The target is a bleomycin resistance protein from Stappiaceae, a member of a family known for sequestering the antibiotic bleomycin. The site in question was a face of beta sheet with an adjoining loop, and the binder was a nanobody.

Target sequence: MSDPNSSQLSLIAPVFPVSDVATAVAYYRDKLLFEVRFEWADNEAEPTRYAILGRDKIELHLTGGDTPHPRTAYCFVDGIDGYYELAKKAGANVTEDIGDQPWEMREFETKDPDGNALIFGEHLSRMTD

Starting nanobody: QVQLVESGGGLVQAGGSLRLSCAASGITVSGSIMAWYRQDPGKQRALVARIEPGGSTYYDDSVKGRFTISRDNAKNTVHLQMNSLKPEDTAVYYCNAGSLELYKQYWGQGTQVTVSS

Predicted structure:
């Protein structure tokens, strides 16, 4: 009588390791125009240890510590040209310039100060002139 | 209504052990940064230990090797096992939850730990 398929996954949020959370927060807030949603520090006078950034429907978590292995996440975008221009004007670290790829995506790539990558993409079939 | 209720404090002689518990409601311990803080008279609260959702732990140097933070997700409870207690461990201990879902920190009411020599 219960429906075994009633569960639903709703969101996955990448967690990026960063050497300095405050510096990374400023990068995502100021250069990629993310909103700061949560910050945590071990003690009141100490630097931020953990943060949550968001934009539209996505979240990105930042955790402080050693960063030997930068992470990569892919973000689907509606209106990628407009977002690229906003990010470029704000000074985002664009490591792969915007362009069309053989797999039918228009993409660009950024890296944060610790080398974590966000790849932004929009399928060419969804773009209108 | 998030609520954190500490228990397990009390009076113990030096060298003894105590186990503090923090029962949470209105949030999940598994979706939170859970922490124990201590407050000495006239001082600000200071971090003793924390456990993150992925299981990573941190301890203040003064308690490393003597205290262990753990959580029981099924009971929605966090514990602090305090071994080899010293008079310097005397303080009010507070449970803290940083909810990654609600974007907010919450505090318990505190439990007194007193270590006599």
């Amino acid at each position: 009588m219960s429906d075994p398929n009633s569960s639903q996954l709703s969101l996955i949020a990448p967690v990026f390791p960063v050497s300095d959370v405050a510096t990374a927060v400023a990068y995502y807030r100021d250069k990629l125009l993310f909103e700061v949603r949560f910050e945590w520090a071990d003690n009141e006078a100490e630097p931020t240890r953990y943060a949550i950034l968001g934009r539209d429907k996505i979240e990105l978590h930042l955790t402080g510590g050693d960063t030997p292995h930068p992470r990569t996440a892919y973000c689907f975008v509606d209106g990628i040209d407009g977002y690229y221009e906003l990010a470029k004007k704000a000074g985002a670290n664009v490591t792969e310039d915007i362009g069309d790829q053989p797999w039918e995506m228009r993409e660009f790539e950024t890296k944060d100060p610790d080398g974590n990558a966000l790849i932004f993409g929009e399928h060419l079939s969804r773009m209108t002139d | 209504q998030v609520q954190l209720v500490e228990s397990g404090g009390g009076l113990v002689q030096a060298g003894g052990s105590l186990r503090l518990s923090c029962a949470a409601s209105g949030i999940t311990v598994s979706g939170s940064i859970m922490a124990w803080y201590r407050q000495d008279p006239g001082k600000q609260r200071a971090l003793v230990a924390r456990i993150e959702p992925g299981g990573s732990t941190y301890y203040d140097d003064s308690v490393k090797g003597r205290f262990t933070i753990s959580r029981d997700n099924a009971k929605n409870t966090v514990h602090l096992q305090m071994n080899s207690l010293k008079p310097e461990d005397t303080a009010v201990y507070y449970c803290n939850a940083g909810s990654l879902e609600l974007y907010k920190q919450y505090w318990g009411q505190g439990t007194q730990v007193t270590v006599s020599s």

Residues are numbered sequentially along each chain, not by an antibody scheme. All structures and outcomes here were computed, and no affinity was measured.

The target's strands presented an aromatic and aliphatic surface made of V15, F38, W40, Y50 and I52, alongside the polar R37, R49, E59 and H61. The loop from A41 to E44 added acidic side chains and backbone groups available for hydrogen bonding.

In the starting complex, the nanobody's I33, in CDR1, lay against target W40 and Y50. Framework residues Y37 and L47 both packed on target D42, with Y37 hydrogen-bonding to the D42 backbone and the L47 backbone to N43. In CDR2, R50 formed a salt bridge with target D42, and E52 one with target R49. CDR3 laid L100, Y103 and Q105 across the sheet. Every mutation below is in the nanobody, and each variant was compared with its parent, the best design up to that point.

The first variant, Y103N, was computed to be strongly negative for binding. In the parent, this CDR3 tyrosine packed against target R37, F38, I52 and E59 and hydrogen-bonded to E59. With asparagine there was no reliable model of the complex. Asparagine can form hydrogen bonds too, but it probably lacked both the reach to meet E59 and the broad ring needed to cover the hydrophobic residues beside it.

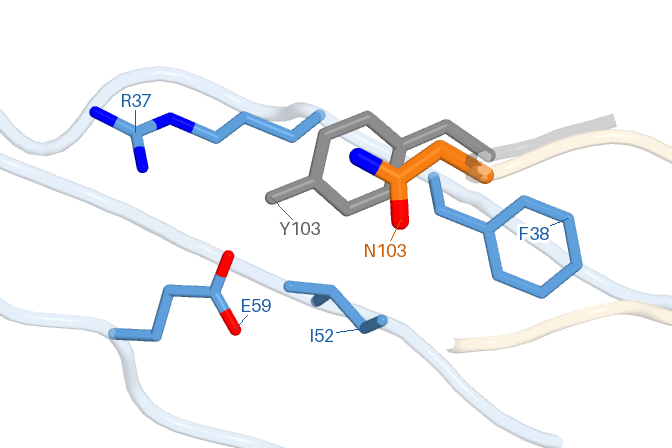
Y103N with target R37, F38, I52 and E59, the old side chain shown in gray, the new one in orange and the target's residues in blue. Only one of the repeated predictions is pictured each time, with dashes for its possible hydrogen bonds; the text goes by what most predictions agree on, which may be fewer bonds.

With Y58G, the nanobody was expected to bind more tightly, and this variant became the parent. Position 58 is in CDR2, and neither tyrosine nor glycine made a persistent contact with the target, so the contacts did not explain the gain. An indirect effect on the conformation of CDR2 was possible.

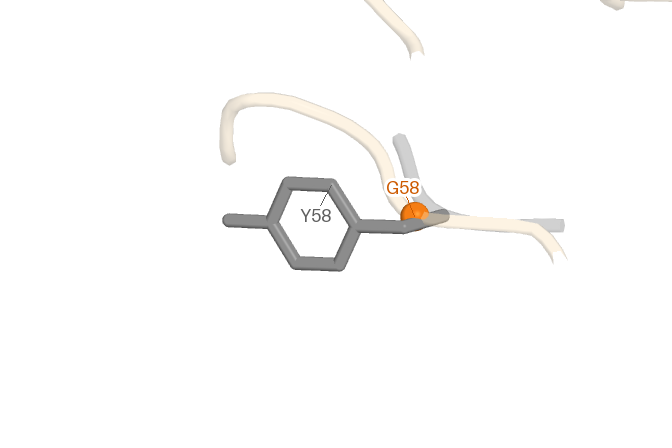
Y58G, with no target residue near enough to be drawn.

The K104R variant was predicted to bind about as avidly as the parent and was not kept. Lysine at this CDR3 position only grazed target F38, and arginine did the same. Exchanging one long, positive side chain for another at the edge of the interface apparently changed little.

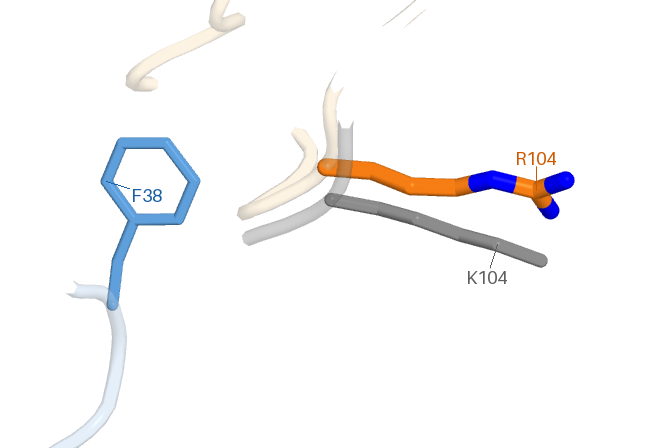
K104R beside target F38.

Q105R improved predicted binding and was carried forward with Y58G. The CDR3 glutamine had been packing on target F38 and W40. Arginine preserved that packing and added a hydrogen bond to the backbone of target A41, while the nanobody's A35 came into contact with W40. Arginine plausibly suited the spot because its long stem could lie along the aromatic rings and still deliver a hydrogen-bond donor to the loop.

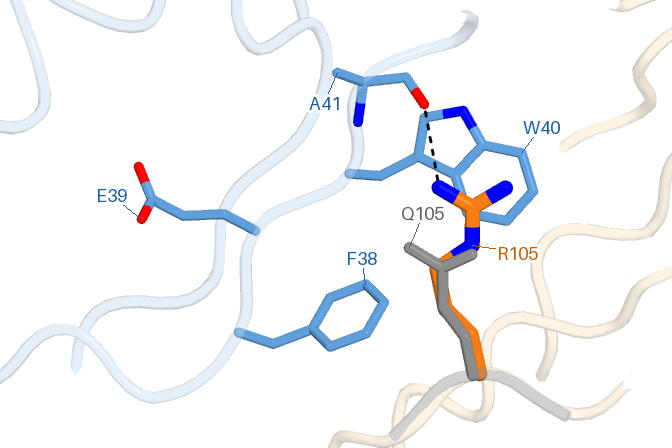
Q105R with target F38, E39, W40 and A41.

For S99Y, modelled affinity was essentially maintained, and the parent stayed as it was. The CDR3 serine had made only glancing contact with target F38, and tyrosine found no stable partner at all. The neighbouring L100 also lost a contact it had by then made with target H61. The extra aromatic surface seemed to go unused.

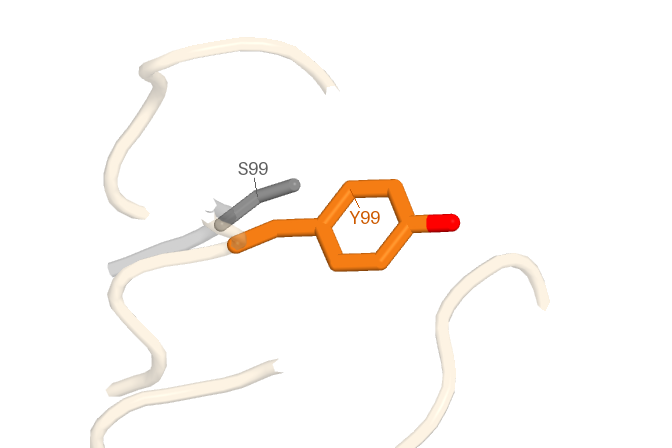
S99Y, with no target residue in drawing range.

R50I was predicted to leave the nanobody far less able to bind, and it was dropped. This CDR2 arginine had packed on target W40 and R49 and formed the salt bridge to D42. Isoleucine retained only the W40 contact, and L100 again lost H61. The mutation did remove a close approach of like charges, between R50 and target R49, but any relief was apparently outweighed by the loss of the salt bridge and packing.

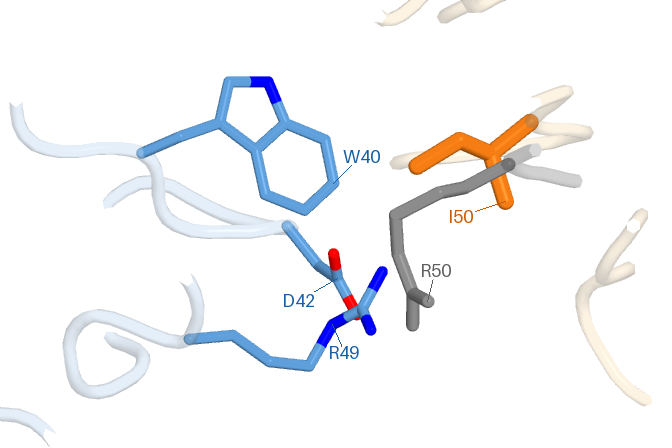
R50I with target W40, D42 and R49.

G54F came out flat for computed binding and was not retained. Neither the glycine nor the phenylalanine at this CDR2 position held a contact with the target, and nearby E52 lost a hydrogen bond to target T63. In this parent, the new ring had no settled surface to bury itself against.

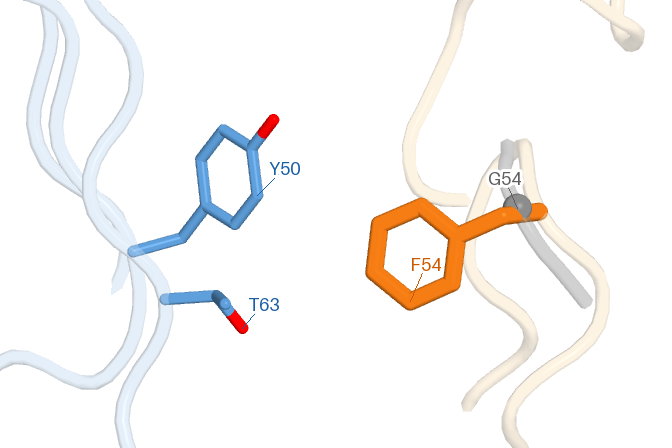
G54F near target Y50 and T63.

With R105M, the nanobody was expected to bind less tightly, so arginine stayed. Methionine still packed on target F38 and W40, but its side chain could not donate the hydrogen bond to the A41 backbone, and the contact between A35 and target W40 disappeared. Both features gained with Q105R were thus lost, suggesting that a long side chain needed arginine's polar tip to be fully useful here.

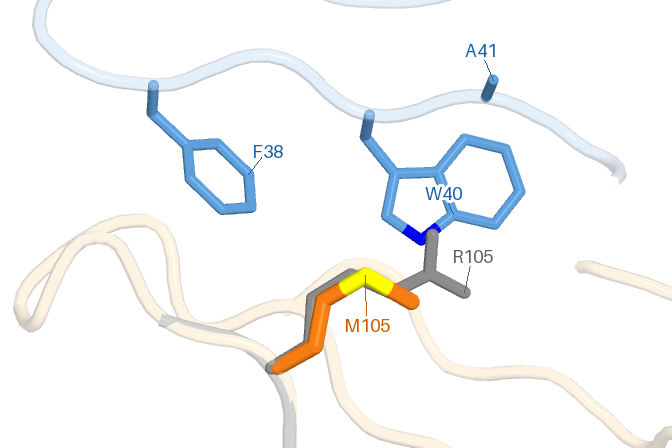
R105M with target F38, W40 and A41.

The E52D/S56I/R105Q variant was predicted to bind less avidly than the parent and was set aside. In CDR2, E52 had formed a salt bridge with target R49, packed on Y50 and hydrogen-bonded to T63, whereas the shorter aspartate held none of these contacts. S56 had brushed target R49, and isoleucine made no lasting contact. Glutamine at 105 gave up the A41 hydrogen bond, and A35 lost W40. The reversion agreed with the earlier results at 105, but the decline could not be apportioned among the three mutations.

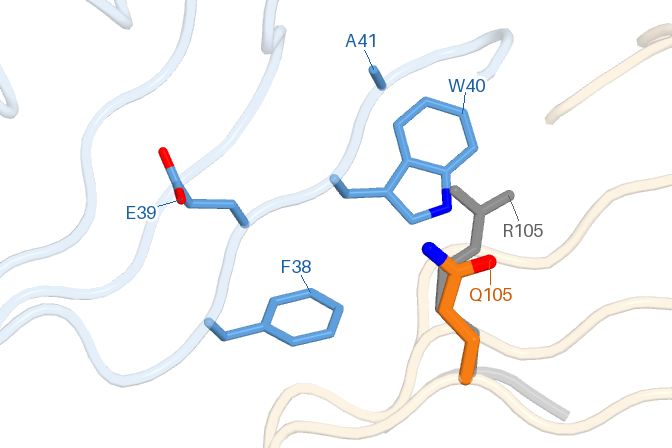
R105Q with target F38, E39, W40 and A41.

A97G left predicted binding about unchanged and was not adopted. The alanine, at the base of CDR3, had only just reached target W40, and glycine did not engage it. The hydrogen bond from E52 to target T63 also lapsed. Neither that bond nor the alanine's methyl group appeared to contribute much.

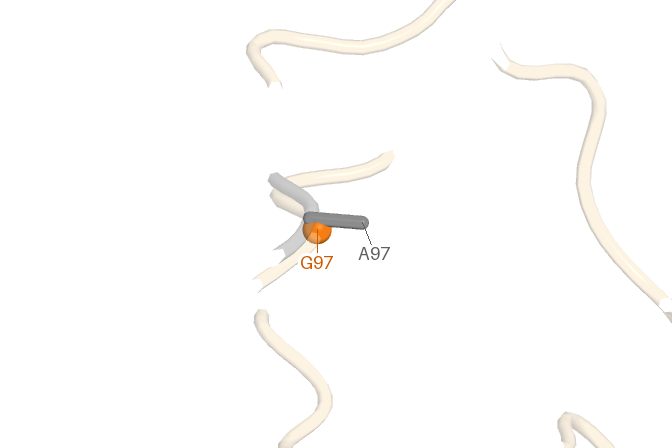
A97G, with no target residue close enough to show.

For E52D/G54F/L100F, modelled affinity improved, and all three mutations joined Y58G and Q105R in the new parent. Aspartate at 52 again gave up the contacts with target R49, Y50 and T63, and R50 lost its packing on target W40. This time, however, F54 packed on target V15 and Y50. In CDR3, F100 met the same target residues as leucine had, F38, Y50, I52 and H61, and its larger ring may have filled that mostly hydrophobic patch better.

Since G54F alone had been neutral, its context seemed to matter. Perhaps shortening residue 52 made room for the ring to reach Y50. No single mutation could be credited, but the combination showed that the salt bridge to target R49 could be given up with a net predicted gain.

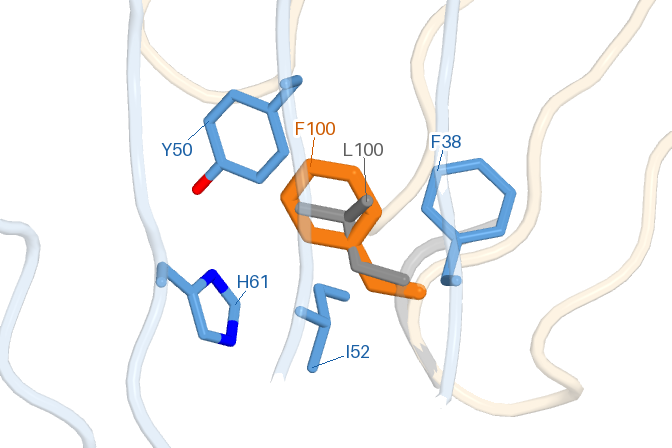
L100F with target F38, Y50, I52 and H61.

A35M/F54Y/Y103W was predicted to leave the nanobody much less able to bind and was discarded. In the parent, A35 of CDR1 sat against target W40, F54 against V15 and Y50, and Y103 against R37, F38, I52 and E59. The variant had no dependable pose. Each mutation enlarged a side chain already touching the target, and tryptophan also removed the hydroxyl suited to bonding with E59. Crowding was a reasonable suspect, though its source could not be isolated.

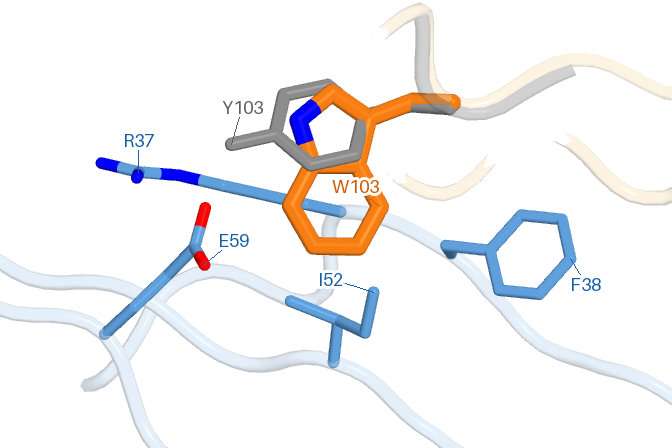
Y103W, laid onto the parent's pose, with target R37, F38, I52 and E59.

A97W was computed to be sharply negative for binding and was not kept. Where alanine had lightly touched target W40, tryptophan left the complex without a credible pose. Given that glycine had been tolerated, the likely problem was bulk: an indole at the base of CDR3 may have disturbed the loop or obstructed the approach to W40.

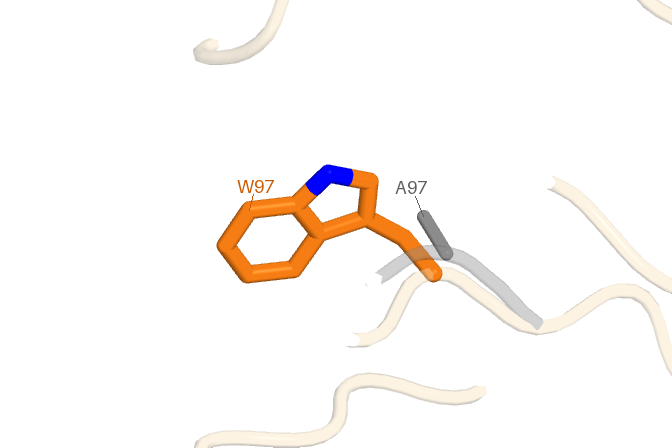
A97W, laid onto the parent's pose, with no target residue near enough to be drawn.

With I33R, the nanobody was expected to bind far less tightly, and isoleucine was retained. It had packed on target W40 and Y50. Arginine kept W40 and even gained a salt bridge to D42, but lost Y50. Elsewhere, A35 came off target W40 and R50 stopped packing on target R49. The new ion pair apparently did not repay the disrupted packing, perhaps because R50 already served D42 and the aromatic surface was a poor place for another charge.

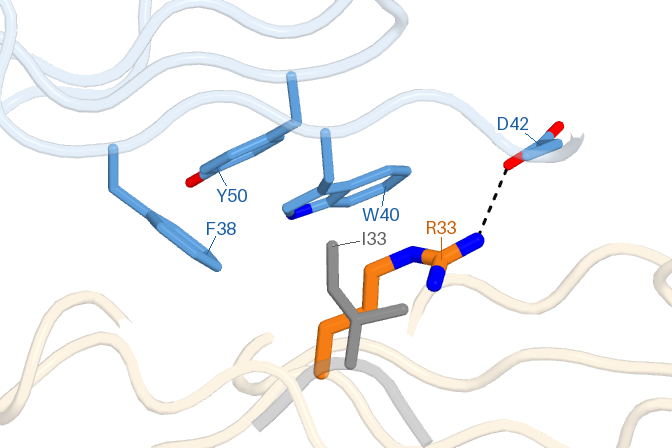
I33R with target F38, W40, D42 and Y50.

The R50P/F54L/F100L variant was predicted to bind much less avidly than the parent and was dropped. Proline lost the salt bridge and packing with target D42 and made only marginal contact with R49; it may also have strained the backbone. Leucine at 54 held target V15 but not Y50, while leucine at 100 kept the same partners as phenylalanine. R50I made the loss of arginine a plausible major cause, although the two smaller hydrophobic side chains could have contributed.

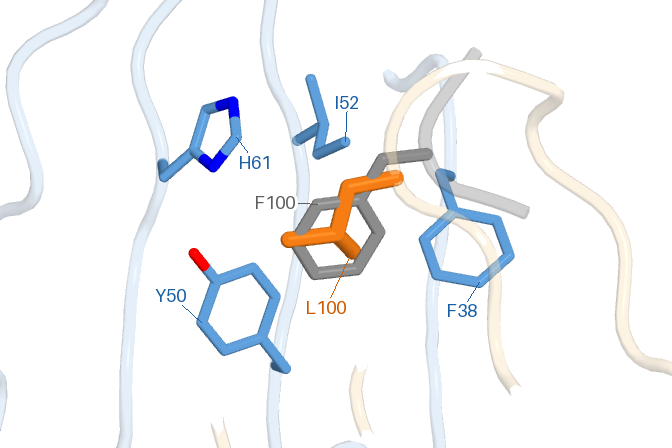
F100L with target F38, Y50, I52 and H61.

With G98L, predicted binding deteriorated severely, and the parent was unchanged. The CDR3 glycine had skimmed target F38 and W40. Leucine packed on both, and R50 regained contact with W40, but R105 lost its packing on F38 and its hydrogen bond to the A41 backbone. The added side chain probably displaced R105 or altered a loop shape that depended on glycine, so more local contact did not mean a better interface.

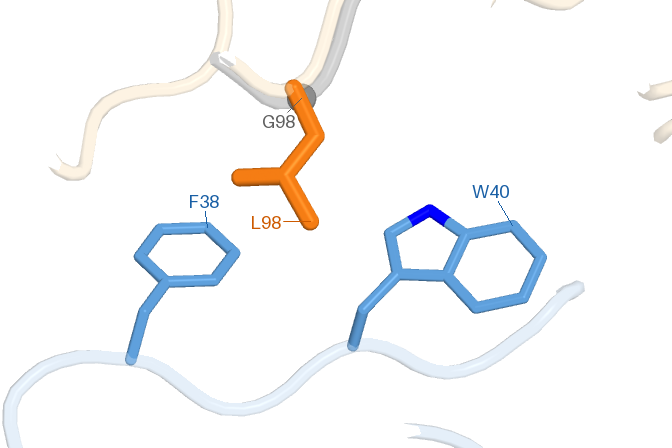
G98L with target F38 and W40.

For I33N/F100W/R105W, modelled affinity worsened greatly, and the variant was rejected. No trustworthy pose emerged to compare with the parent, in which I33 covered target W40 and Y50, F100 lay among F38, Y50, I52 and H61, and R105 reached across F38 and W40 to A41. Asparagine put a polar group at a hydrophobic position, and the two tryptophans added bulk, one replacing a useful hydrogen-bond donor. Any or all of these could have been responsible.

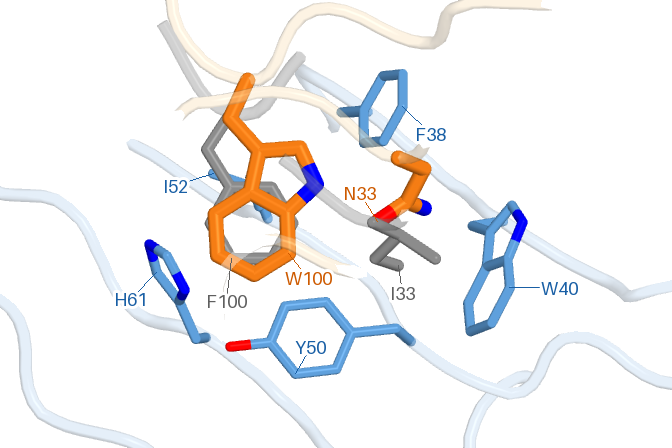
F100W and I33N with target F38, W40, Y50, I52 and H61.

The best design overall therefore carried E52D/G54F/Y58G/L100F/Q105R. It had a confidently modelled interface and was predicted to bind far better than the starting nanobody.

Final nanobody: QVQLVESGGGLVQAGGSLRLSCAASGITVSGSIMAWYRQDPGKQRALVARIDPFGSTGYDDSVKGRFTISRDNAKNTVHLQMNSLKPEDTAVYYCNAGSFELYKRYWGQGTQVTVSS

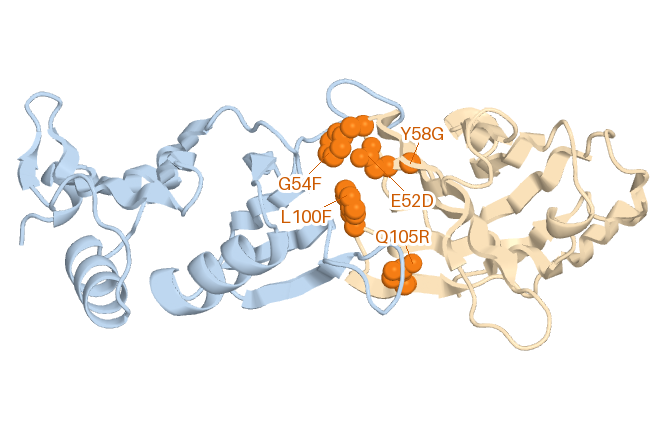
The final complex, with the target in pale blue, the nanobody in pale orange and the side chains that differ from the start as orange spheres.

For this target, the predictions favored hydrophobic cover of the sheet, held by well-placed polar contacts at its edges. That meant isoleucine at nanobody position 33 against target W40 and Y50, and tyrosine at 103 to span R37, F38 and I52 and bond to E59. Phenylalanines at 54 and 100, meeting target V15 and Y50 and the patch around F38, I52 and H61, were favored as a set with aspartate at 52. Along the target's loop, the predictions favored arginine at 50 for the D42 salt bridge and arginine at 105 for aromatic packing and the A41 backbone bond. Framework Y37 and L47 also held that loop, although neither was varied.

Glycine at 58 was favored for reasons the contacts did not reveal, and the changes tried at 99 and 104 made little difference. The predictions argued against bulk at 97 and 98, a charge at 33, and giving up either arginine or Y103. A new salt bridge or hydrophobic contact was not worth having when it unseated the contacts already in place.